Q: What chemical problem does this site pose?

A: The target, a DUF600 family protein from Thermomonosporaceae, presents an exposed strand edge and a patch of leucine, valine and proline bordered by charged residues. A binder has to cover the greasy surface while satisfying the polar groups around it. All structures and binding outcomes here are computational estimates, and none has been measured.

Q: The target sequence is MSEQLNPADQNRLLEEMTLVLVHSLPAAWQECVVVHRSVGSHGETLGQVRKVSGPGLPSLWTPPPALGELFARLRSGMYADGLGTWFSAKFRLTYPFSYQVEYDRENEPKWASPPPPDAYAEELRLHPRGAENVPDWLREKQQPSGGQ

The starting minibinder, 93 residues long, is MSSRSSLSAEAGRRAMAAFVSLAEEFRAAFRGAVFSGEVVEELVPVSPEQYEAVRRVYDSFGEDELQLENEDYAVQFRLEPDGVVVRFIPLRR

Computed backbone of the complex, before any changes:
Amino acid sequence: MSEQLNPADQNRLLEEMTLVLVHSLPAAWQECVVVHRSVGSHGETLGQVRKVSGPGLPSLWTPPPALGELFARLRSGMYADGLGTWFSAKFRLTYPFSYQVEYDRENEPKWASPPPPDAYAEELRLHPRGAENVPDWLREKQQPSGGQ
Amino acid sequence: MSSRSSLSAEAGRRAMAAFVSLAEEFRAAFRGAVFSGEVVEELVPVSPEQYEAVRRVYDSFGEDELQLENEDYAVQFRLEPDGVVVRFIPLRR
Repeated sequence: MSEQLNPADQNRLLEEMTLVLVHSLPAAWQECVVVHRSVGSHGETLGQVRKVSGPGLPSLWTPPPALGELFARLRSGMYADGLGTWFSAKFRLTYPFSYQVEYDRENEPKWASPPPPDAYAEELRLHPRGAENVPDWLREKQQPSGGQ
Repeated sequence: MSSRSSLSAEAGRRAMAAFVSLAEEFRAAFRGAVFSGEVVEELVPVSPEQYEAVRRVYDSFGEDELQLENEDYAVQFRLEPDGVVVRFIPLRR
């Protein structure tokens, strides 16, 4: 199940995300930012949309469920043996079709919806890392609550 | 596999729903001003749980100001030490 996606396959998924977004976004959109964060089986996908009119403030926007599924496939396909996969992705789409994506394989996600404690150990089981590649925050959180 | 995708979408919907629920509470409180077409801004004391829910959404995007919007109005939130500044902006004339 964890076959690595080559760059062309990764780009195809990103183009599919663009298509899903363009078909779902409200009228007059100018910029859409979607953030996806995962550890183990826990994940969250949140969006915001900035429109042409108004003060330029982004509005919170719920991406279609298909987008979370595409991020999950991308995340799994970007797993690298001993190196894990990314924890956070930010996808920025600018009208009409221009996108940029950023990944974070190191830092603890700034969760809107914090995961259950057992998700961190599950992450290391699903996406193993060599000991030197496990971030300190993940090493600490995957351990049971100790030192009471 | 589909349960993994469902969980990811569900978590995002939960975060959004908490924020929307907070906005709906404040919209009810300011109903008359919103329907008059005036911009209304007020510091509203909120529970620590509500404060944290707003803070987590802002931190999630790395933004200083965010809003919720529908066809009729926009609601903007700004965190202050003593509560949340809520600003209703009518969008319909």

How do they meet?

A: The binder's second strand pairs with the target's backbone at Pro58 and Leu60, and two binder helices lie against the neighbouring surface. From here on, residues belong to the binder unless called the target's. Each trial is compared with the reference, the best design so far.

Q: What does R14N/M16I/S60A do in trial 1?

A: It is predicted to bind more tightly and becomes the reference. Ile16 keeps methionine's contact with the target's Leu60 and trades its Trp61 for its Leu46, plausibly suiting that hydrophobic patch. Asn14 loses the hydrogen bond to the target's Ser113. Ala60, in helix 2, retains only the backbone bond to the target's Arg37. No single edit can take the credit.

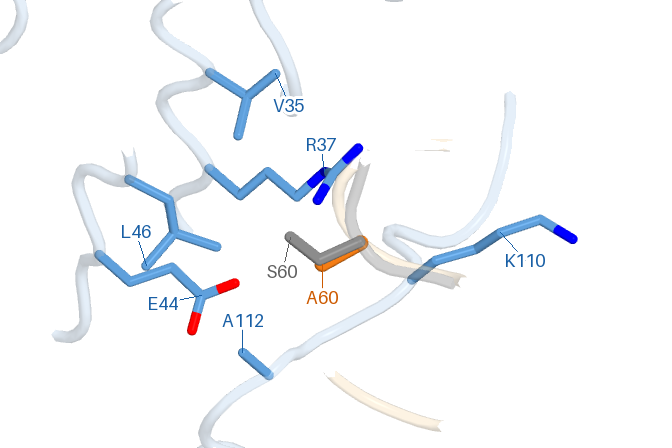
S60A near the target's Arg37, Leu46 and Ala112, with the old side chain gray, the new one orange and target residues blue. In every panel, a dashed line is a polar contact in that particular model; the discussion ignores those that don't recur across predictions.

Q: Trial 2, N14R/V86I?

A: Predicted binding tightens, and both edits carry forward. Neither Arg14 in helix 1 nor Ile86 in strand 4 touches the target steadily. Ser5 and Ser8 gain packing while Ala15 and Ile16 each lose a contact, so the benefit may be indirect.

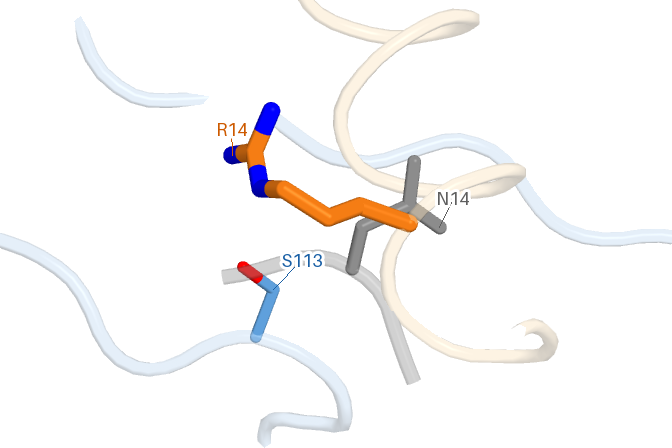
N14R near the target's Ser113, with the old binder overlaid on the new pose.

Q: Trial 3, A9V/L66E?

A: This variant is predicted to bind far more weakly, with no reliable placement on the target. Leu66, on the pairing strand, rests against the target's Pro58 in the reference. A charge is probably costly there, though Val9 also adds bulk near the target's Pro65.

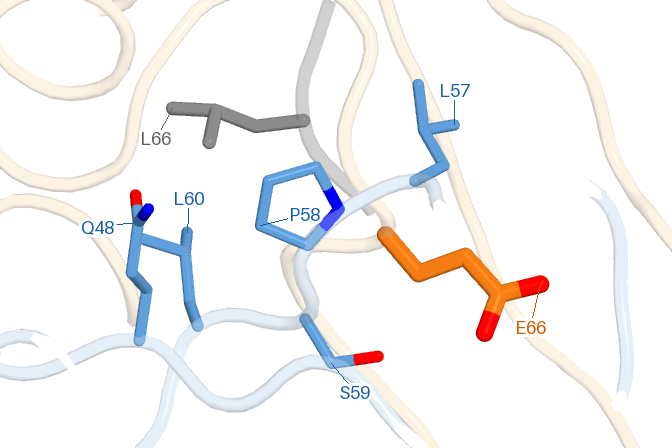
L66E overlaid on the earlier design's pose, beside the target's Pro58 and Leu60.

Q: Trial 4, S5L/F61I?

A: Much weaker binding is predicted. Phe61 in helix 2 spans the target's Val35, Leu46, Gly47, Gln48 and Leu60. The smaller isoleucine misses Val35 and Gly47, suggesting that this patch suits a broad, flat ring. Leu5 also gives up serine's packing on the target's Gly68 and Glu69.

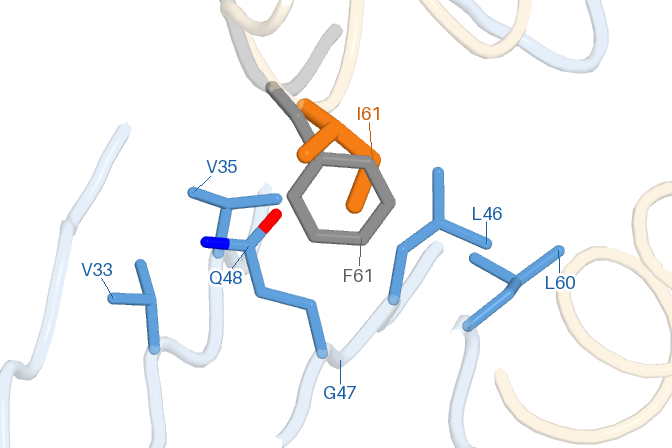
F61I among the target's Val35, Leu46, Gly47 and Leu60.

Q: Trial 5, A15V/F61Y/L68F?

A: The design is predicted to bind far more weakly. Tyr61 keeps a ring but loses the target's Val35, perhaps because its hydroxyl fits poorly. Phe68 lacks leucine's contact with the target's Leu60, and Val15 only grazes the target's Ala112, where alanine nestles. Any of these could contribute.

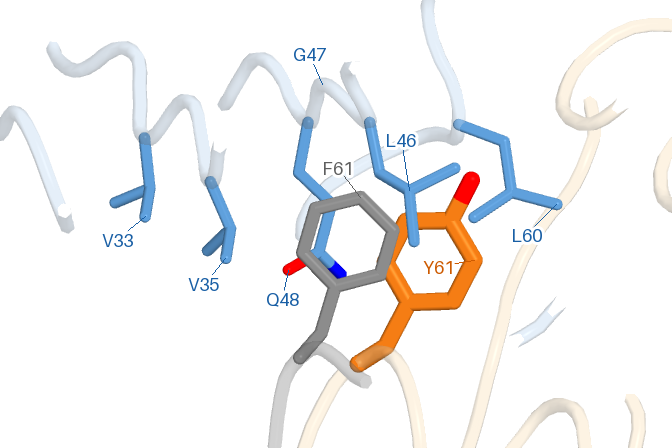
F61Y with the target's Val35, Leu46 and Gln48.

Q: Trial 6, A15L/R56E?

A: Predicted binding weakens sharply, and the complex has no trustworthy arrangement. In the reference, Ala15 and Arg56 approach the target's Ala112 from separate helices. Leucine may crowd that spot, while glutamate shortens arginine's reach and reverses its charge.

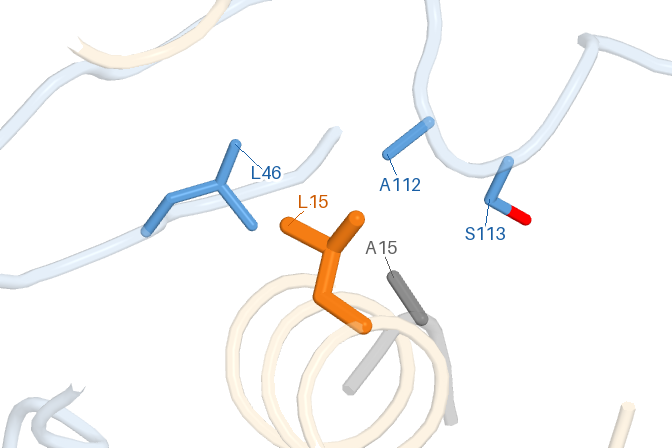
A15L near the target's Leu46, Ala112 and Ser113.

Q: Trial 7, A15W/F19S/E65K?

A: It is predicted to bind much more weakly, without a dependable pose. Tryptophan is far bulkier than Ala15, serine removes the ring covering the target's Leu60, and lysine reverses a charge beside the target's Leu57. Their effects cannot be separated.

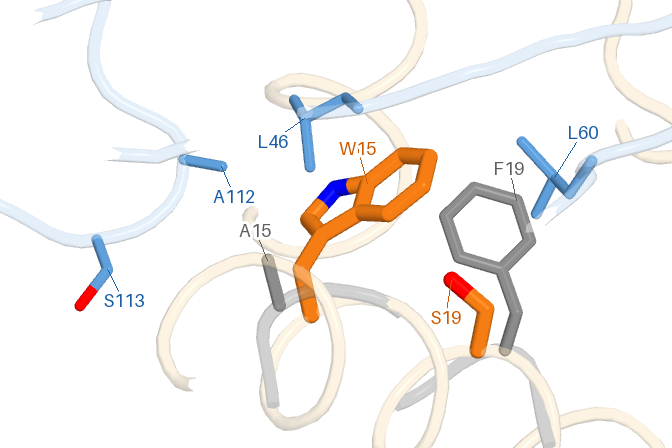
A15W/F19S near the target's Leu60 and Ala112.

Q: Trial 8, R27L/D64E?

A: The pair is predicted to bind more tightly, making a new reference. Neither position, in helix 1 and a loop respectively, has steady target contact before or after. Arg56 gains packing on the target's Trp111, but the contacts explain little.

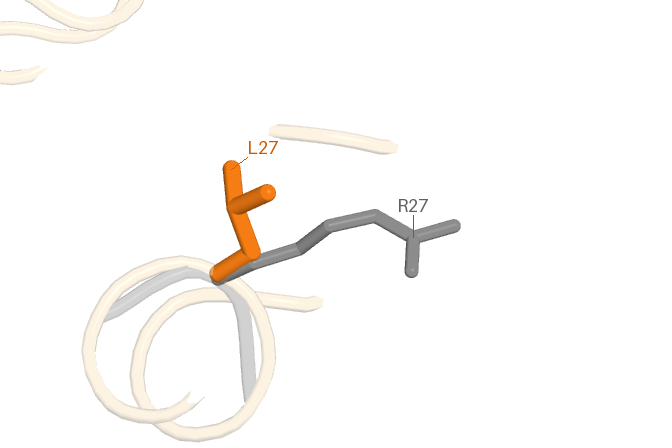
R27L, with no target residue close enough to draw.

Q: Trial 9, G62D/F88Y?

A: Far weaker binding is predicted, although Asp62 forms salt bridges with the target's Lys90 and Lys110, where glycine has no steady contact. Position 88, in strand 4, stays off the interface. Its new hydroxyl might disturb the binder's fold, but the contacts don't show this.

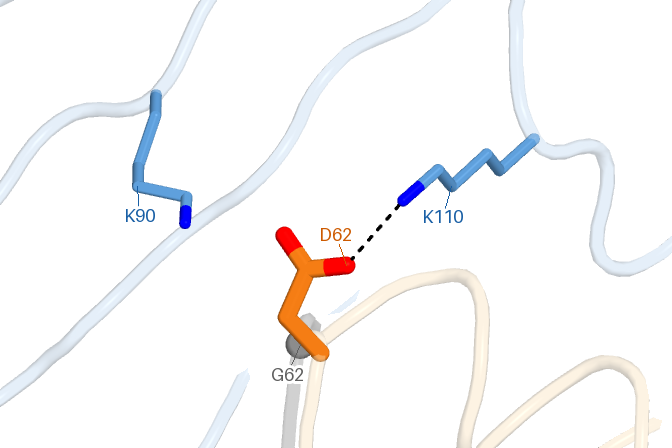
G62D with the target's Lys90 and Lys110.

Q: Trial 10, G32E/Y58L/G62D?

A: This combination is predicted to bind more tightly and becomes the reference. Asp62 again pairs its negative charge with both target lysines, and Leu66 gains the target's Leu60. Positions 32 and 58, both helical, remain off the interface. The shared aspartate makes F88Y the likelier cause of trial 9's drop, though its own benefit is not isolated.

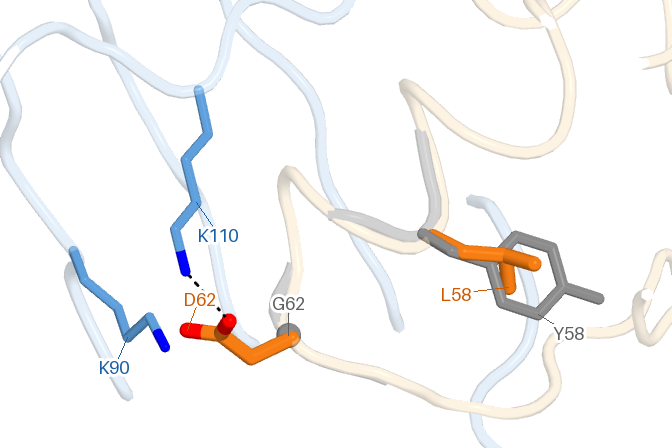
G62D/Y58L with the target's Lys90 and Lys110.

Q: Trial 11, A60S/E80T?

A: Predicted binding is essentially unchanged, so the reference stays. Serine and alanine both bond to the target's Arg37 through the backbone, which may explain the tolerance. Position 80 has no steady contact either way.

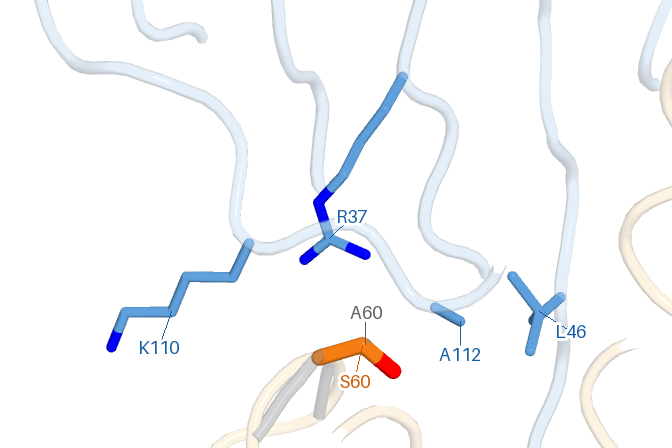
A60S near the target's Arg37, Leu46 and Ala112.

Q: Trial 12, R56M/Q67L?

A: The result is predicted to bind far more weakly. Met56 preserves arginine's packing on the target's Ala112 and Pro114, without its charge. Leu67 keeps the strand pairing and reaches the target's Pro55, but cannot make glutamine's side-chain hydrogen bonds to the target's Ser59 and Leu57 backbone. Extra greasy contact seems a poor substitute.

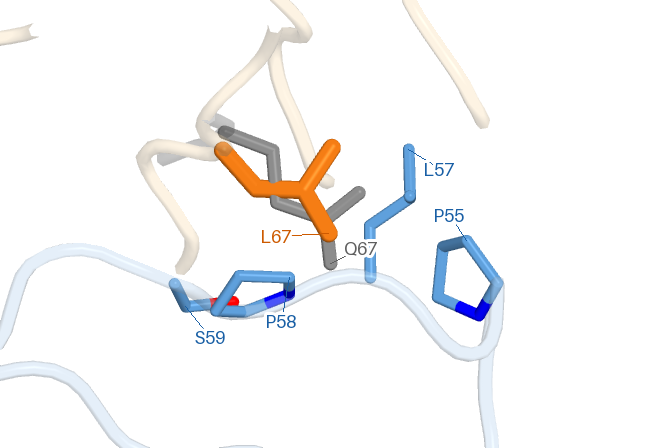
Q67L beside the target's Pro55, Leu57, Pro58 and Ser59.

Q: Trial 13, R56E/L66V?

A: Predicted binding is much weaker. Glu56 leaves the target's Pro114 for its Lys110 and Trp111, while keeping its Ala112. The shorter Val66 holds the target's Leu60 but loses its Pro58. Lost coverage of either proline could matter.

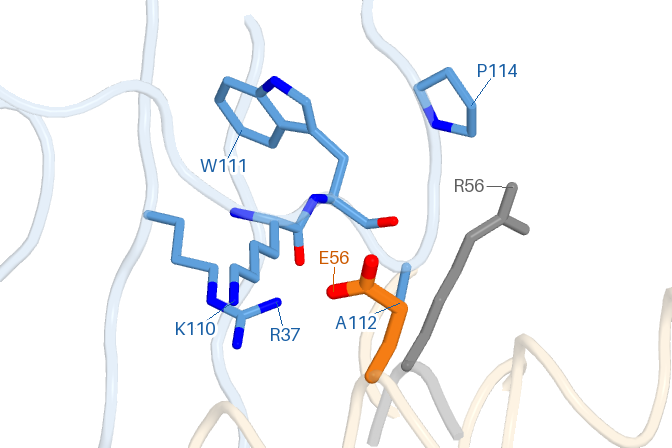
R56E near the target's Lys110, Trp111, Ala112 and Pro114.

Q: Trial 14, S2N/G12A?

A: It is predicted to bind far more weakly. Position 2 stays clear of the target, and Ala12, like glycine, only brushes the target's Thr45 and Leu46. However, Ser8 loses its backbone bond to that threonine, and Ala9 and Ala11 lose packing. Even a methyl group may displace helix 1.

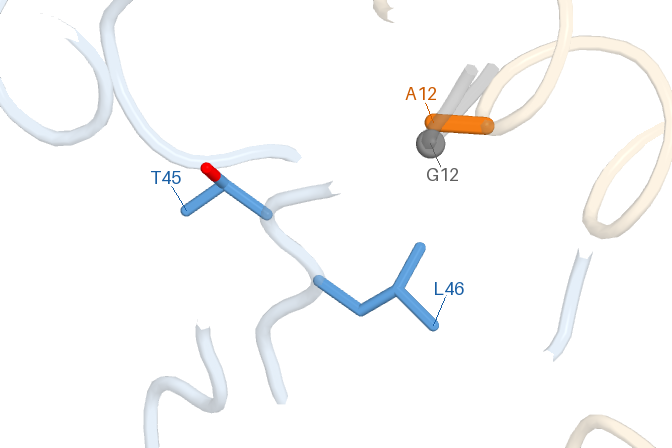
G12A beside the target's Thr45 and Leu46.

Q: Trial 15, I16K/R56Q?

A: Weaker binding is predicted. Lys16 still touches the target's Leu60, probably through its carbon chain, but brings a charge to a hydrophobic patch. Gln56 only skims the target's Ala112 and Pro114, where arginine packs.

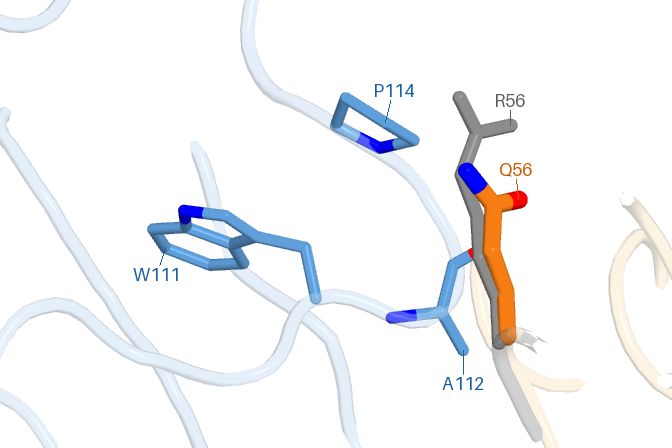
R56Q near the target's Trp111, Ala112 and Pro114.

Q: Trial 16, A11K/G12L/I16Q?

A: This design is predicted to bind much more weakly. Leu12 packs on the target's Thr45 and Leu46, and Gln16 adds a hydrogen bond to the target's Thr62. But Lys11 loses alanine's contact with the target's Glu44, and Ser8 again loses its backbone bond, consistent with bulk at position 12 shifting the helix.

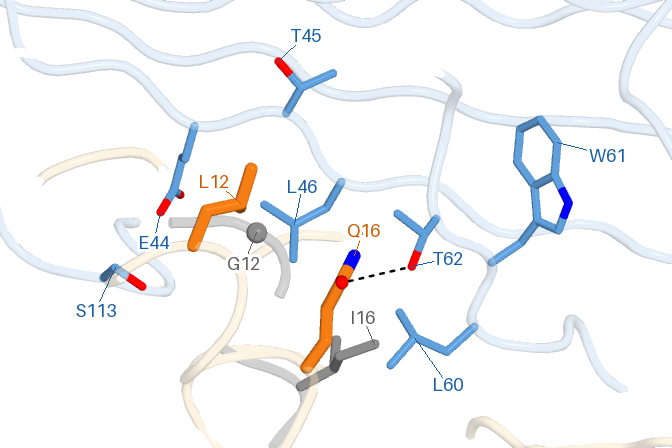
G12L/I16Q with the target's Thr45, Leu46, Leu60 and Thr62.

Q: Trial 17, V39S/V57A/E65G?

A: Binding is predicted to weaken greatly. Gly65 gives up glutamate's packing on the target's Leu57 and may loosen the loop before the pairing strand. Ala57 loses valine's faint contacts, and position 39 stays off the interface, so changes within the binder may also contribute.

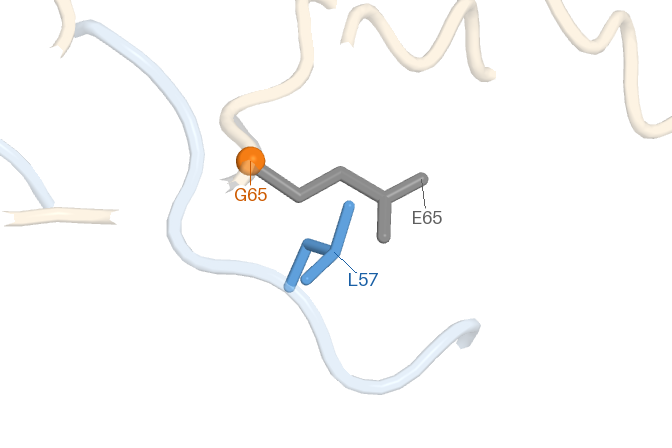
E65G beside the target's Leu57.

Q: Trial 18, A9V/R56E?

A: The variant is predicted to bind far more weakly. Val9 still meets the target's Pro65, but Glu56 loses the target's Pro114 and only grazes its Ala112. Ser8's backbone bond and Ala15's packing also disappear. Every replacement of Arg56 accompanies a decline, though always alongside another edit.

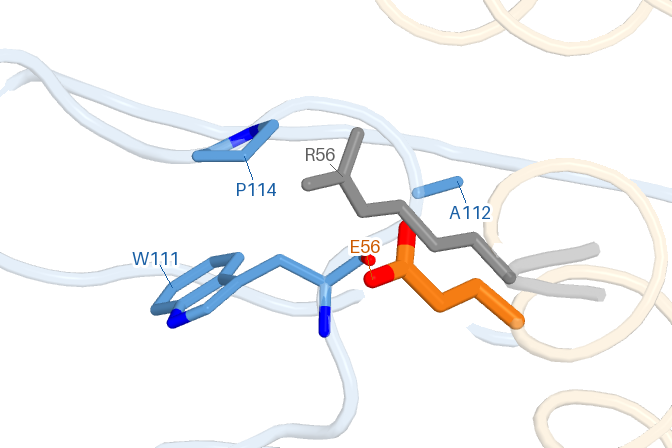
R56E near the target's Trp111, Ala112 and Pro114.

Q: Which design is best overall?

A: The one from trial 10, predicted to bind far more tightly than the start. It carries M16I/R27L/G32E/Y58L/S60A/G62D/D64E/V86I, and its sequence is MSSRSSLSAEAGRRAIAAFVSLAEEFLAAFREAVFSGEVVEELVPVSPEQYEAVRRVLDAFDEEELQLENEDYAVQFRLEPDGVVIRFIPLRR

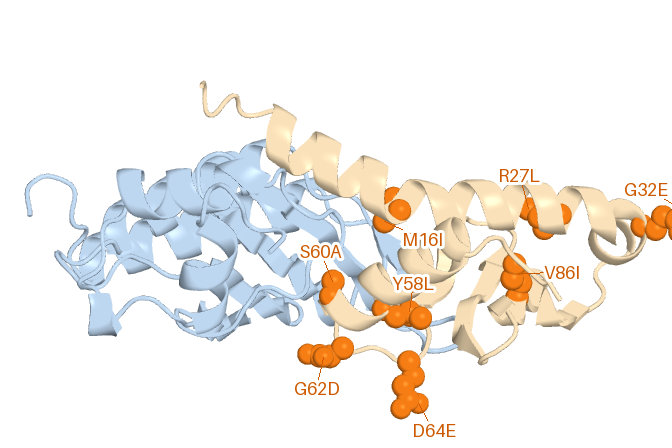
The final complex, with the target pale blue, the binder pale orange and side chains that differ from the start as orange spheres.

Q: What does this target want from a binder?

A: The predictions favor hydrophobic cover for the target's Leu60 from Ile16, Phe19, Leu66 and Leu68, with the flat ring of Phe61 extending to the target's Val35. They favor a paired strand with polar side chains: Gln67 bonding to the target's Ser59, and Glu69 pairing with the target's Lys51. At the rim, the best design sets acidic Asp62 against the target's Lys90 and Lys110, and long Arg56 against its Ala112 and Pro114. Helix 1 appears to need small residues at Gly12 and Ala15, with Ser8 bonded to the target's Thr45. Position 60 accepts alanine or serine.

The predictions argue against bulk on that close helix face, charge at 16 or 66, and replacing Arg56, Phe61 or Gln67. Because the edits come in groups, these assignments are inferences, and positions away from the interface also appear to matter.